Client: The target is an EthD domain-containing protein from Burkholderiales.

Target sequence: MTYTLKIFDSDDASPEQHRQAETRFRQALDESLGDAELVLPIRQAYRRIVATYGESPDPDSLTDAERAVFDQWQAAELAAVTAAFGPNRYMGDAMYEIGE

Starting minibinder: MILAEKETEDRVIVIVNSGKKIYAKIFYKEGDLNYPVSFFRLADLIGKDENLTPEEANKIIEENEEKFRKRYEYGKELWKKYEAKR

This is the structural model for those sequences.
Amino acid sequence: MTYTLKIFDSDDASPEQHRQAETRFRQALDESLGDAELVLPIRQAYRRIVATYGESPDPDSLTDAERAVFDQWQAAELAAVTAAFGPNRYMGDAMYEIGE
Amino acid sequence: MILAEKETEDRVIVIVNSGKKIYAKIFYKEGDLNYPVSFFRLADLIGKDENLTPEEANKIIEENEEKFRKRYEYGKELWKKYEAKR
């Protein structure tokens, strides 16, 4: 089972630029986690940690397993965002959603 | 729509309204470039906020400086590891 991805970018981007951003996002995310099939399970594990401890938990309060998942997801997400939007893309309303 | 933008020597914090959702974006400044290090729903950091004015968004940044700093520092450390791996 894989995931859905929606890229919310400004109206200034062409349809081709949107597709390229989505392709780069998926490629970076899948490669960072090792397999597209791992995206939803790892994201769900990350979200359980956030639900338990909040968005900015003390890393030292996490178990080794929880900390590994927390870091793994955050690094993969950051790689995907960087691949899709590059540096200097802080203006406008560009965002994304990952779902089932 | 950008509700707030606060730039310091090492980072930029931007609060944006995208439809009915409000997001925070934090960027690491290096030279003329701004590298993304943290993106999140603002409500996930400070609770649910659905109708913020620009003034309220700026106040949120000021009142929650430590929370934003922690997200920035953590994201910057991940960014450094990503750059070293390249």

Consultant: Every structure and outcome here is a computed prediction, not a laboratory measurement.

Client: What does N34→E do? The binder's N34 hydrogen-bonds with target N88.

Consultant: The modelled interface is essentially unchanged, so the starting design remains the incumbent. E34 trades those bonds for a salt bridge with target R89, which binder E5 and E7 also engage. The exchange seems to be even.

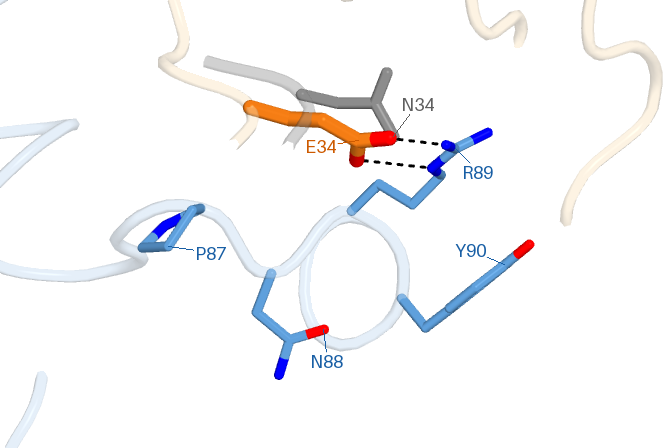
N34→E near target N88 and R89, with the old side chain gray, the new one orange and target residues blue. Each close-up shows one of several predicted models, with close polar atoms joined by dashes; the text counts only contacts that most of the models share.

Client: And E5→W, where the glutamate grazes target M91?

Consultant: It is predicted to weaken binding and is dropped. The binder cannot be placed reliably, so no contacts explain why.

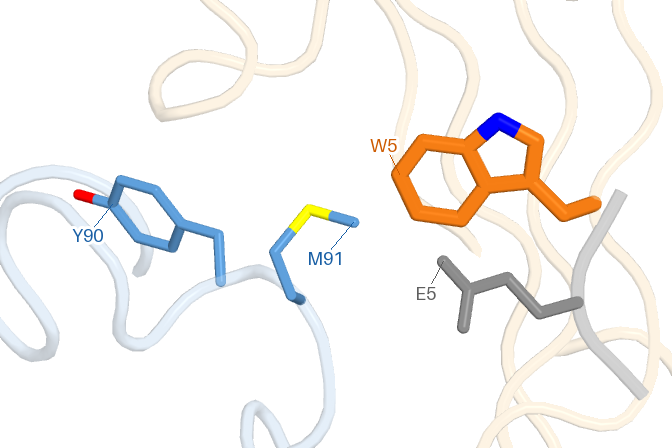
E5→W beside target Y90 and M91.

Client: V16, on the binder's second strand, just reaches target G92. What about V16→A?

Consultant: The modelled interface improves, making this the incumbent. A16 lightly contacts target G92 and M95, and binder S18 now rests against that methionine. A smaller side chain may let its neighbours settle closer.

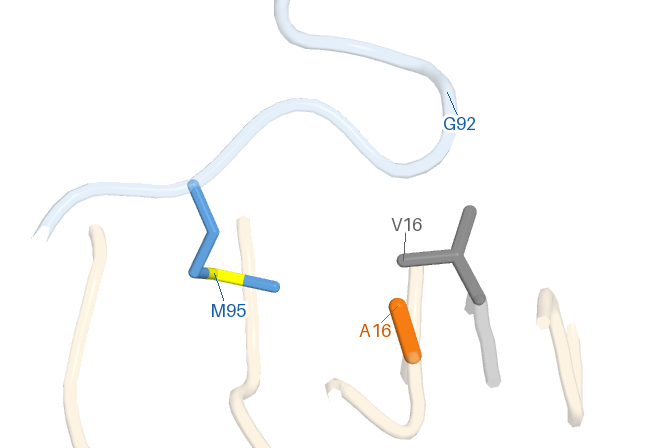
V16→A with target G92 and M95.

Client: Next is F40→R/G75→V. F40 lies against target E55, while G75 skims target L78.

Consultant: Expected affinity stays level, and neither is kept. R40 forms salt bridges with target E55 and E77, and V75 meets target L78. Binder S18 and K25 lose their packing against target M95, however, perhaps offsetting the gains.

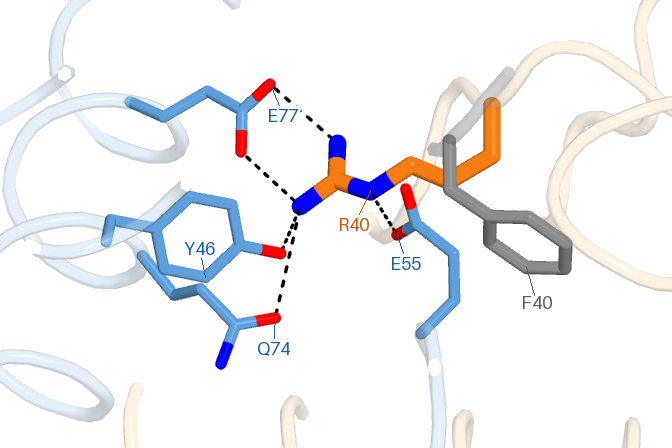
F40→R among target Y46, E55, Q74 and E77.

Client: How about F27→Y/Y82→S? F27 contacts target Y90 and M91, and Y82 covers target A79.

Consultant: This design is predicted to bind about as well, so the incumbent stands. Y27 moves to target R89, and S82 has no stable partner. A new salt bridge from binder E5 to that arginine may compensate.

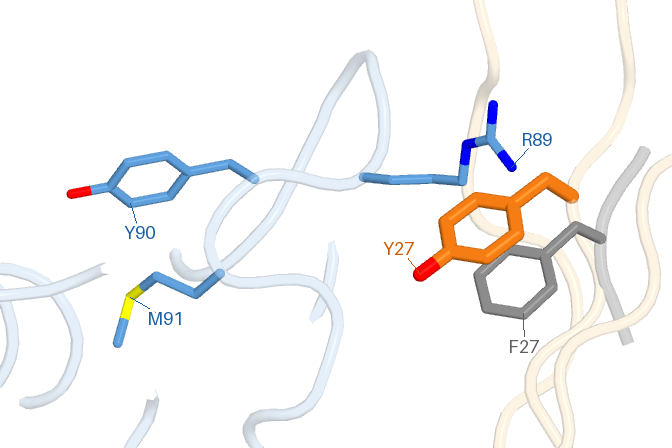
F27→Y beside target R89, Y90 and M91.

Client: On the binder's second helix, Y74 rests on target F70 and Q74 and hydrogen-bonds to target D71. What follows from Y74→K?

Consultant: The modelled interface deteriorates sharply, and the substitution is discarded. No dependable binding arrangement emerges. Flexible lysine probably cannot replace the ring's broad packing surface.

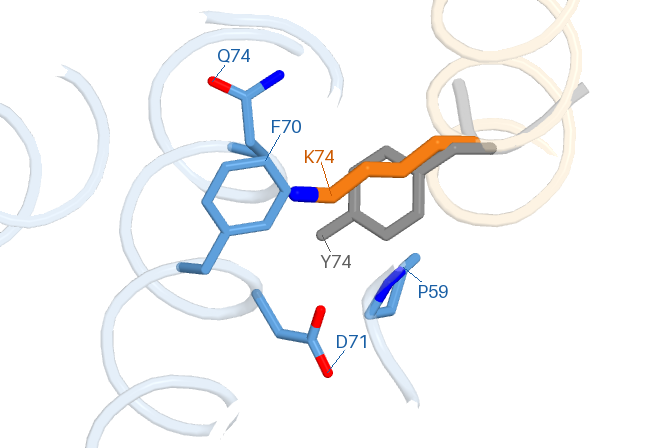
Y74→K laid onto the earlier design's pose, near target P59, F70, D71 and Q74.

Client: And L33→K/F39→K, on the fourth strand? L33 touches target P87, and F39 sits against target E77, V81 and Y90.

Consultant: The pair is expected to reduce affinity greatly and is not kept. The binder's placement becomes uncertain. Burying a charge at position 39 could be costly, though this design cannot separate the two substitutions.

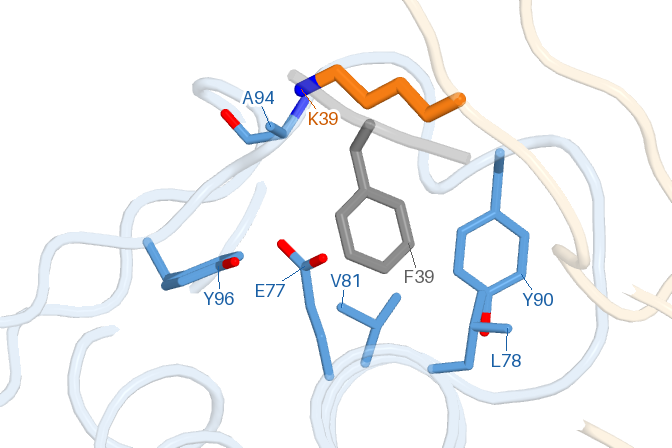
F39→K among target E77, L78, V81 and Y90.

Client: What of M1→K/D32→H? M1's backbone hydrogen-bonds to target D93, and D32 brushes target N88.

Consultant: That design is predicted to bind far worse, leaving the incumbent in place. Without a trustworthy pose, the cause is unclear.

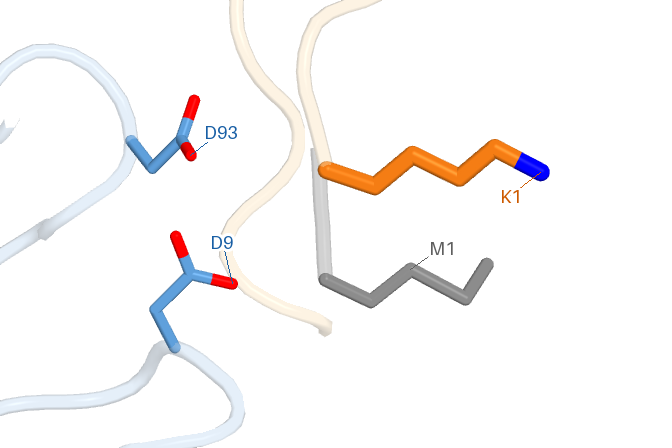
M1→K near target D9 and D93.

Client: Now L33→K/R41→E. L33 contacts target P87, while R41 sits near the similarly charged target R47.

Consultant: Together they are predicted to strengthen binding, and both join the incumbent. K33 still rests on target P87, E41 only grazes target R47, and binder K67 gains a salt bridge with target E55. Relief of charge repulsion is plausible, though not isolated. Since K33 is tolerated here, F39→K looks the likelier cause of the earlier loss.

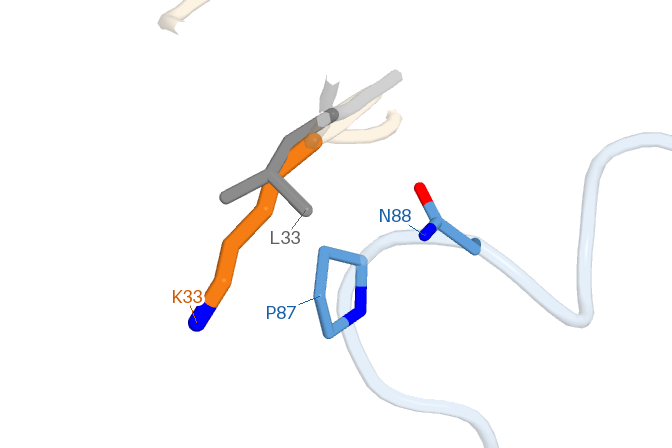
L33→K beside target P87 and N88.

Client: What happens with K70→E/Y74→L? K70 pairs with target D58, and Y74 contacts target P59, R67, F70, D71 and Q74.

Consultant: The modelled interface deteriorates severely, so both are dropped. Neither new residue holds a contact, and the binder shifts. Facing an aspartate with another acid and removing the ring could each contribute.

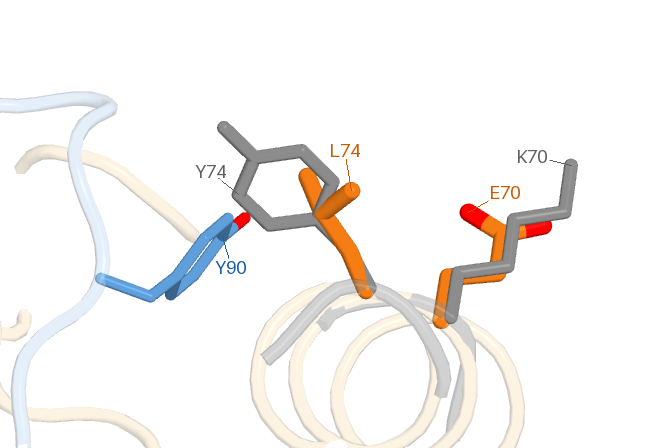
K70→E/Y74→L with target Y90, the old binder laid onto the new pose.

Client: And V14→E/Y74→H? V14 just reaches target M91, and Y74 has those same partners.

Consultant: This is predicted to weaken binding greatly, and the incumbent stays. H74 retains much of the packing and the bond to target D71. E14 bonds to the backbone of target Y90, but binder K25 loses its bonds to the backbone of target G92 and A94. Disturbing that loop may matter as much as shrinking the ring.

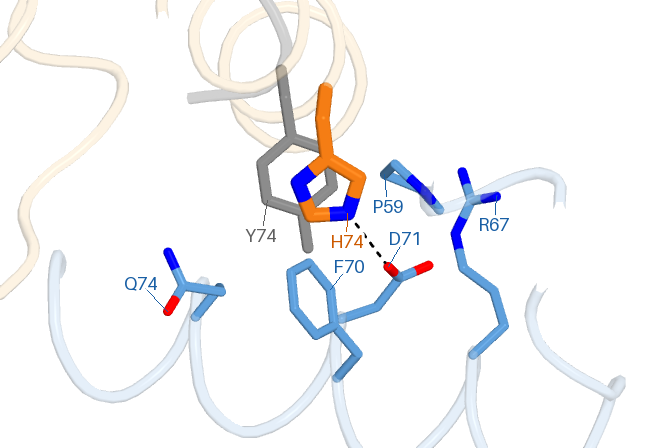
Y74→H among target P59, R67, F70, D71 and Q74.

Client: What does F27→L do alone, given that ring's contacts with target Y90 and M91?

Consultant: It is expected to reduce affinity markedly and is rejected. L27 merely skims target R89, while binder V12 and N34 lose contact with target M91. The flat ring probably supports this patch in a way branched leucine cannot.

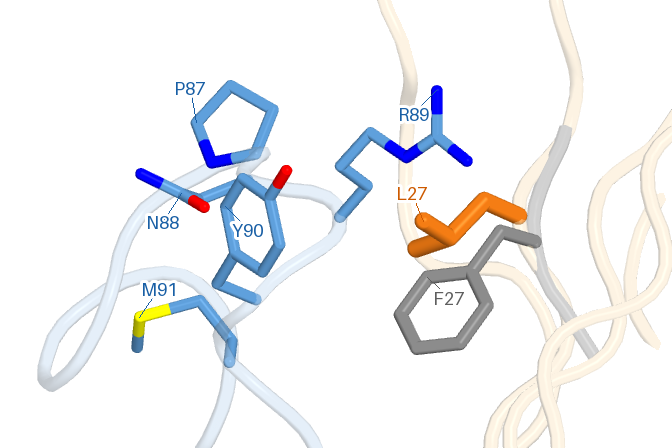
F27→L beside target R89, Y90 and M91.

Client: Consider N34→L/D44→Y. N34 contacts target N88 and M91. D44, on the first helix, forms a salt bridge with target R47 and contacts target V50 and S56.

Consultant: The design is predicted to bind worse and is set aside. L34 turns to target R89. Y44 keeps the old partners but holds target R47 by a hydrogen bond instead. Losing either the charge pair or the loop contacts could be responsible.

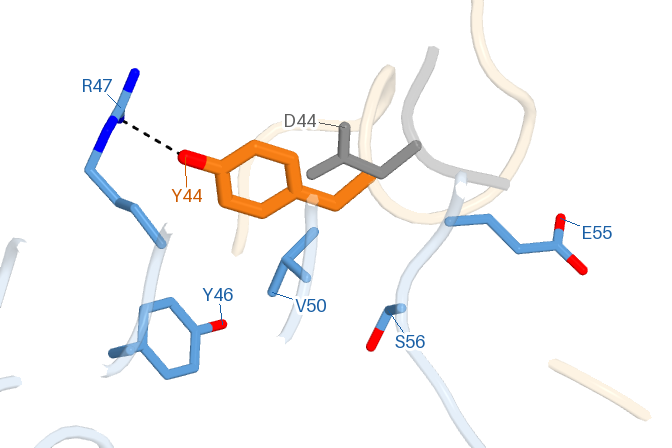
D44→Y near target R47, V50 and S56.

Client: How does Y82→H fare? The tyrosine lies on target A79 and T82.

Consultant: Predicted binding hardly changes, so tyrosine stays. H82 keeps only the contact with target A79. Together with the earlier serine, this suggests a tolerant position.

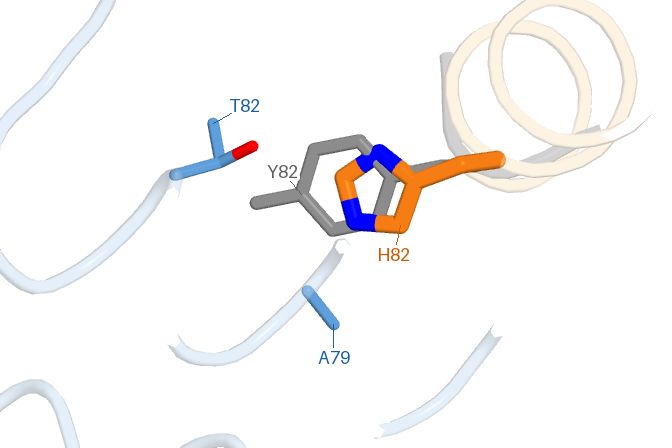
Y82→H with target A79 and T82.

Client: And V12→R/T53→S? V12 packs against target M91, while T53, in a loop, has no lasting target contact.

Consultant: The pair is expected to enhance affinity and is carried forward. R12 only brushes target M91, S53 remains unengaged, and binder F39 gains contact with target L78. That contact also appears with Y82→H without benefit, so it does not readily explain the result.

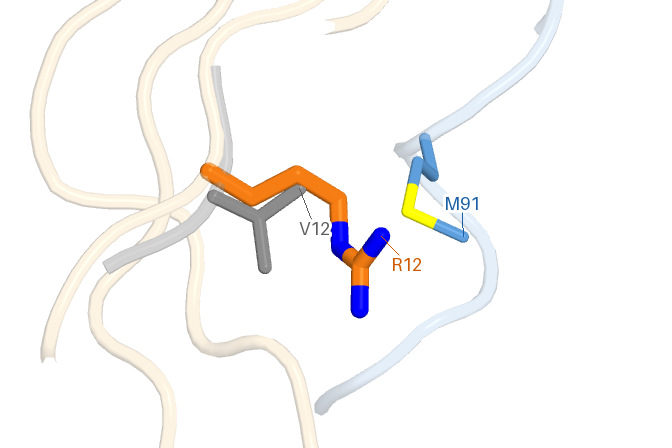
V12→R beside target M91.

Client: Y23, on the binder's third strand, leans on target M95. What about Y23→A?

Consultant: The modelled interface deteriorates, and Y23 is retained. Alanine still touches the methionine, but presumably covers much less of it.

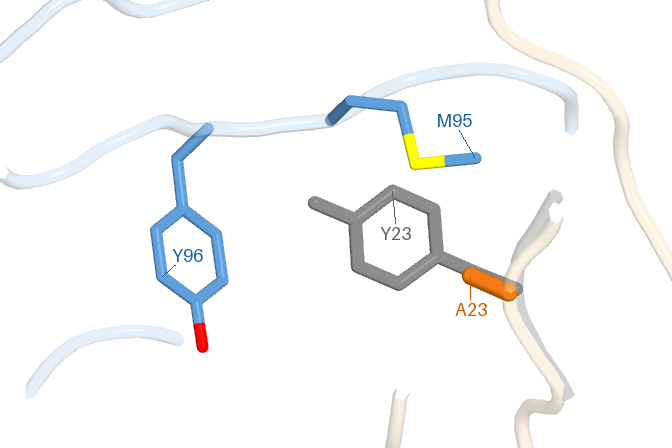
Y23→A near target M95 and Y96.

Client: What comes of V37→I/F39→D? V37 grazes target L78, and F39 nestles among target E77, L78, V81 and Y90.

Consultant: This design is predicted to bind much worse and is discarded. I37 makes the same light contact, but the binder shifts, with D39 against target Y90 and M91. As with lysine, a charge seems poorly suited to replace the ring in this largely nonpolar patch, although neither is tried alone.

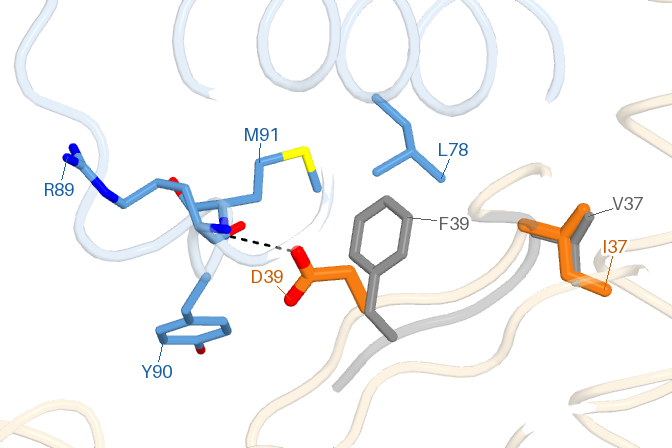
V37→I/F39→D near target L78, Y90 and M91, the old binder laid onto the new pose.

Client: And F27→W/R71→Q? F27 sits on target Y90 and M91, and R71 against target S56.

Consultant: They are predicted to weaken binding substantially, so the incumbent holds. W27 keeps target Y90 but loses M91, Q71 makes only faint contacts, and binder K25 lets go of target Y90. Tryptophan may be too bulky here, though the lost arginine could also contribute.

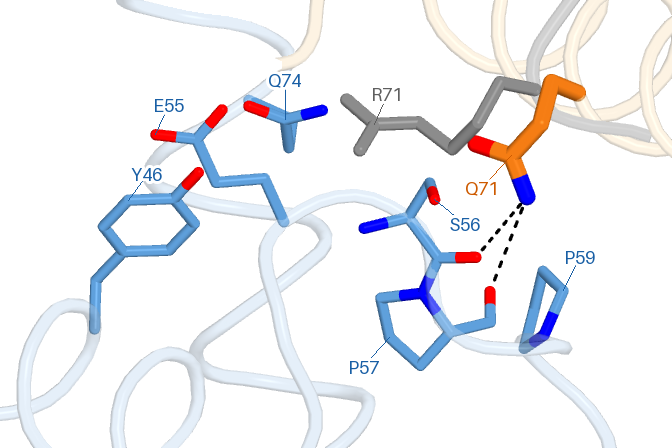
R71→Q near target S56, P57 and P59.

Client: Which design is best overall?

Consultant: The one carrying V12→R/V16→A/L33→K/R41→E/T53→S. It is predicted to bind far better than the start, with a confidently modelled interface.

Final sequence: MILAEKETEDRRIVIANSGKKIYAKIFYKEGDKNYPVSFFELADLIGKDENLSPEEANKIIEENEEKFRKRYEYGKELWKKYEAKR

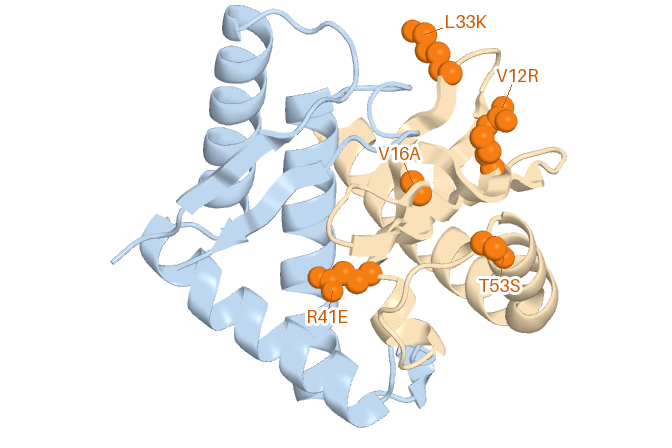
The final complex, with the target pale blue, the binder pale orange and side chains that differ from the start as orange spheres.

Client: What does this target want from a binder?

Consultant: The predictions favor aromatic side chains at four binder positions: Y23 on target M95, F27 on target Y90 and M91, F39 among target L78, V81 and Y90, and Y74 on target F70 and Q74, with a hydrogen bond to target D71. Around them, the preferred design uses K25 and N34 to hydrogen-bond with the target loop from N88 to A94. Its K20, D44 and K70 meet opposite charges on target E97, R47 and D58, respectively.

The predictions also favor a small residue at binder position 16 and, as pairs, K33 with E41 and R12 with S53. Position 82 looks forgiving. They argue against alanine at 23, leucine at 27, lysine at 74 and tryptophan at 5, and, from paired substitutions only, against a charge at 39. Extra salt bridges bring no predicted advantage in themselves, so preserving the aromatic packing and loop hydrogen bonds appears to come first.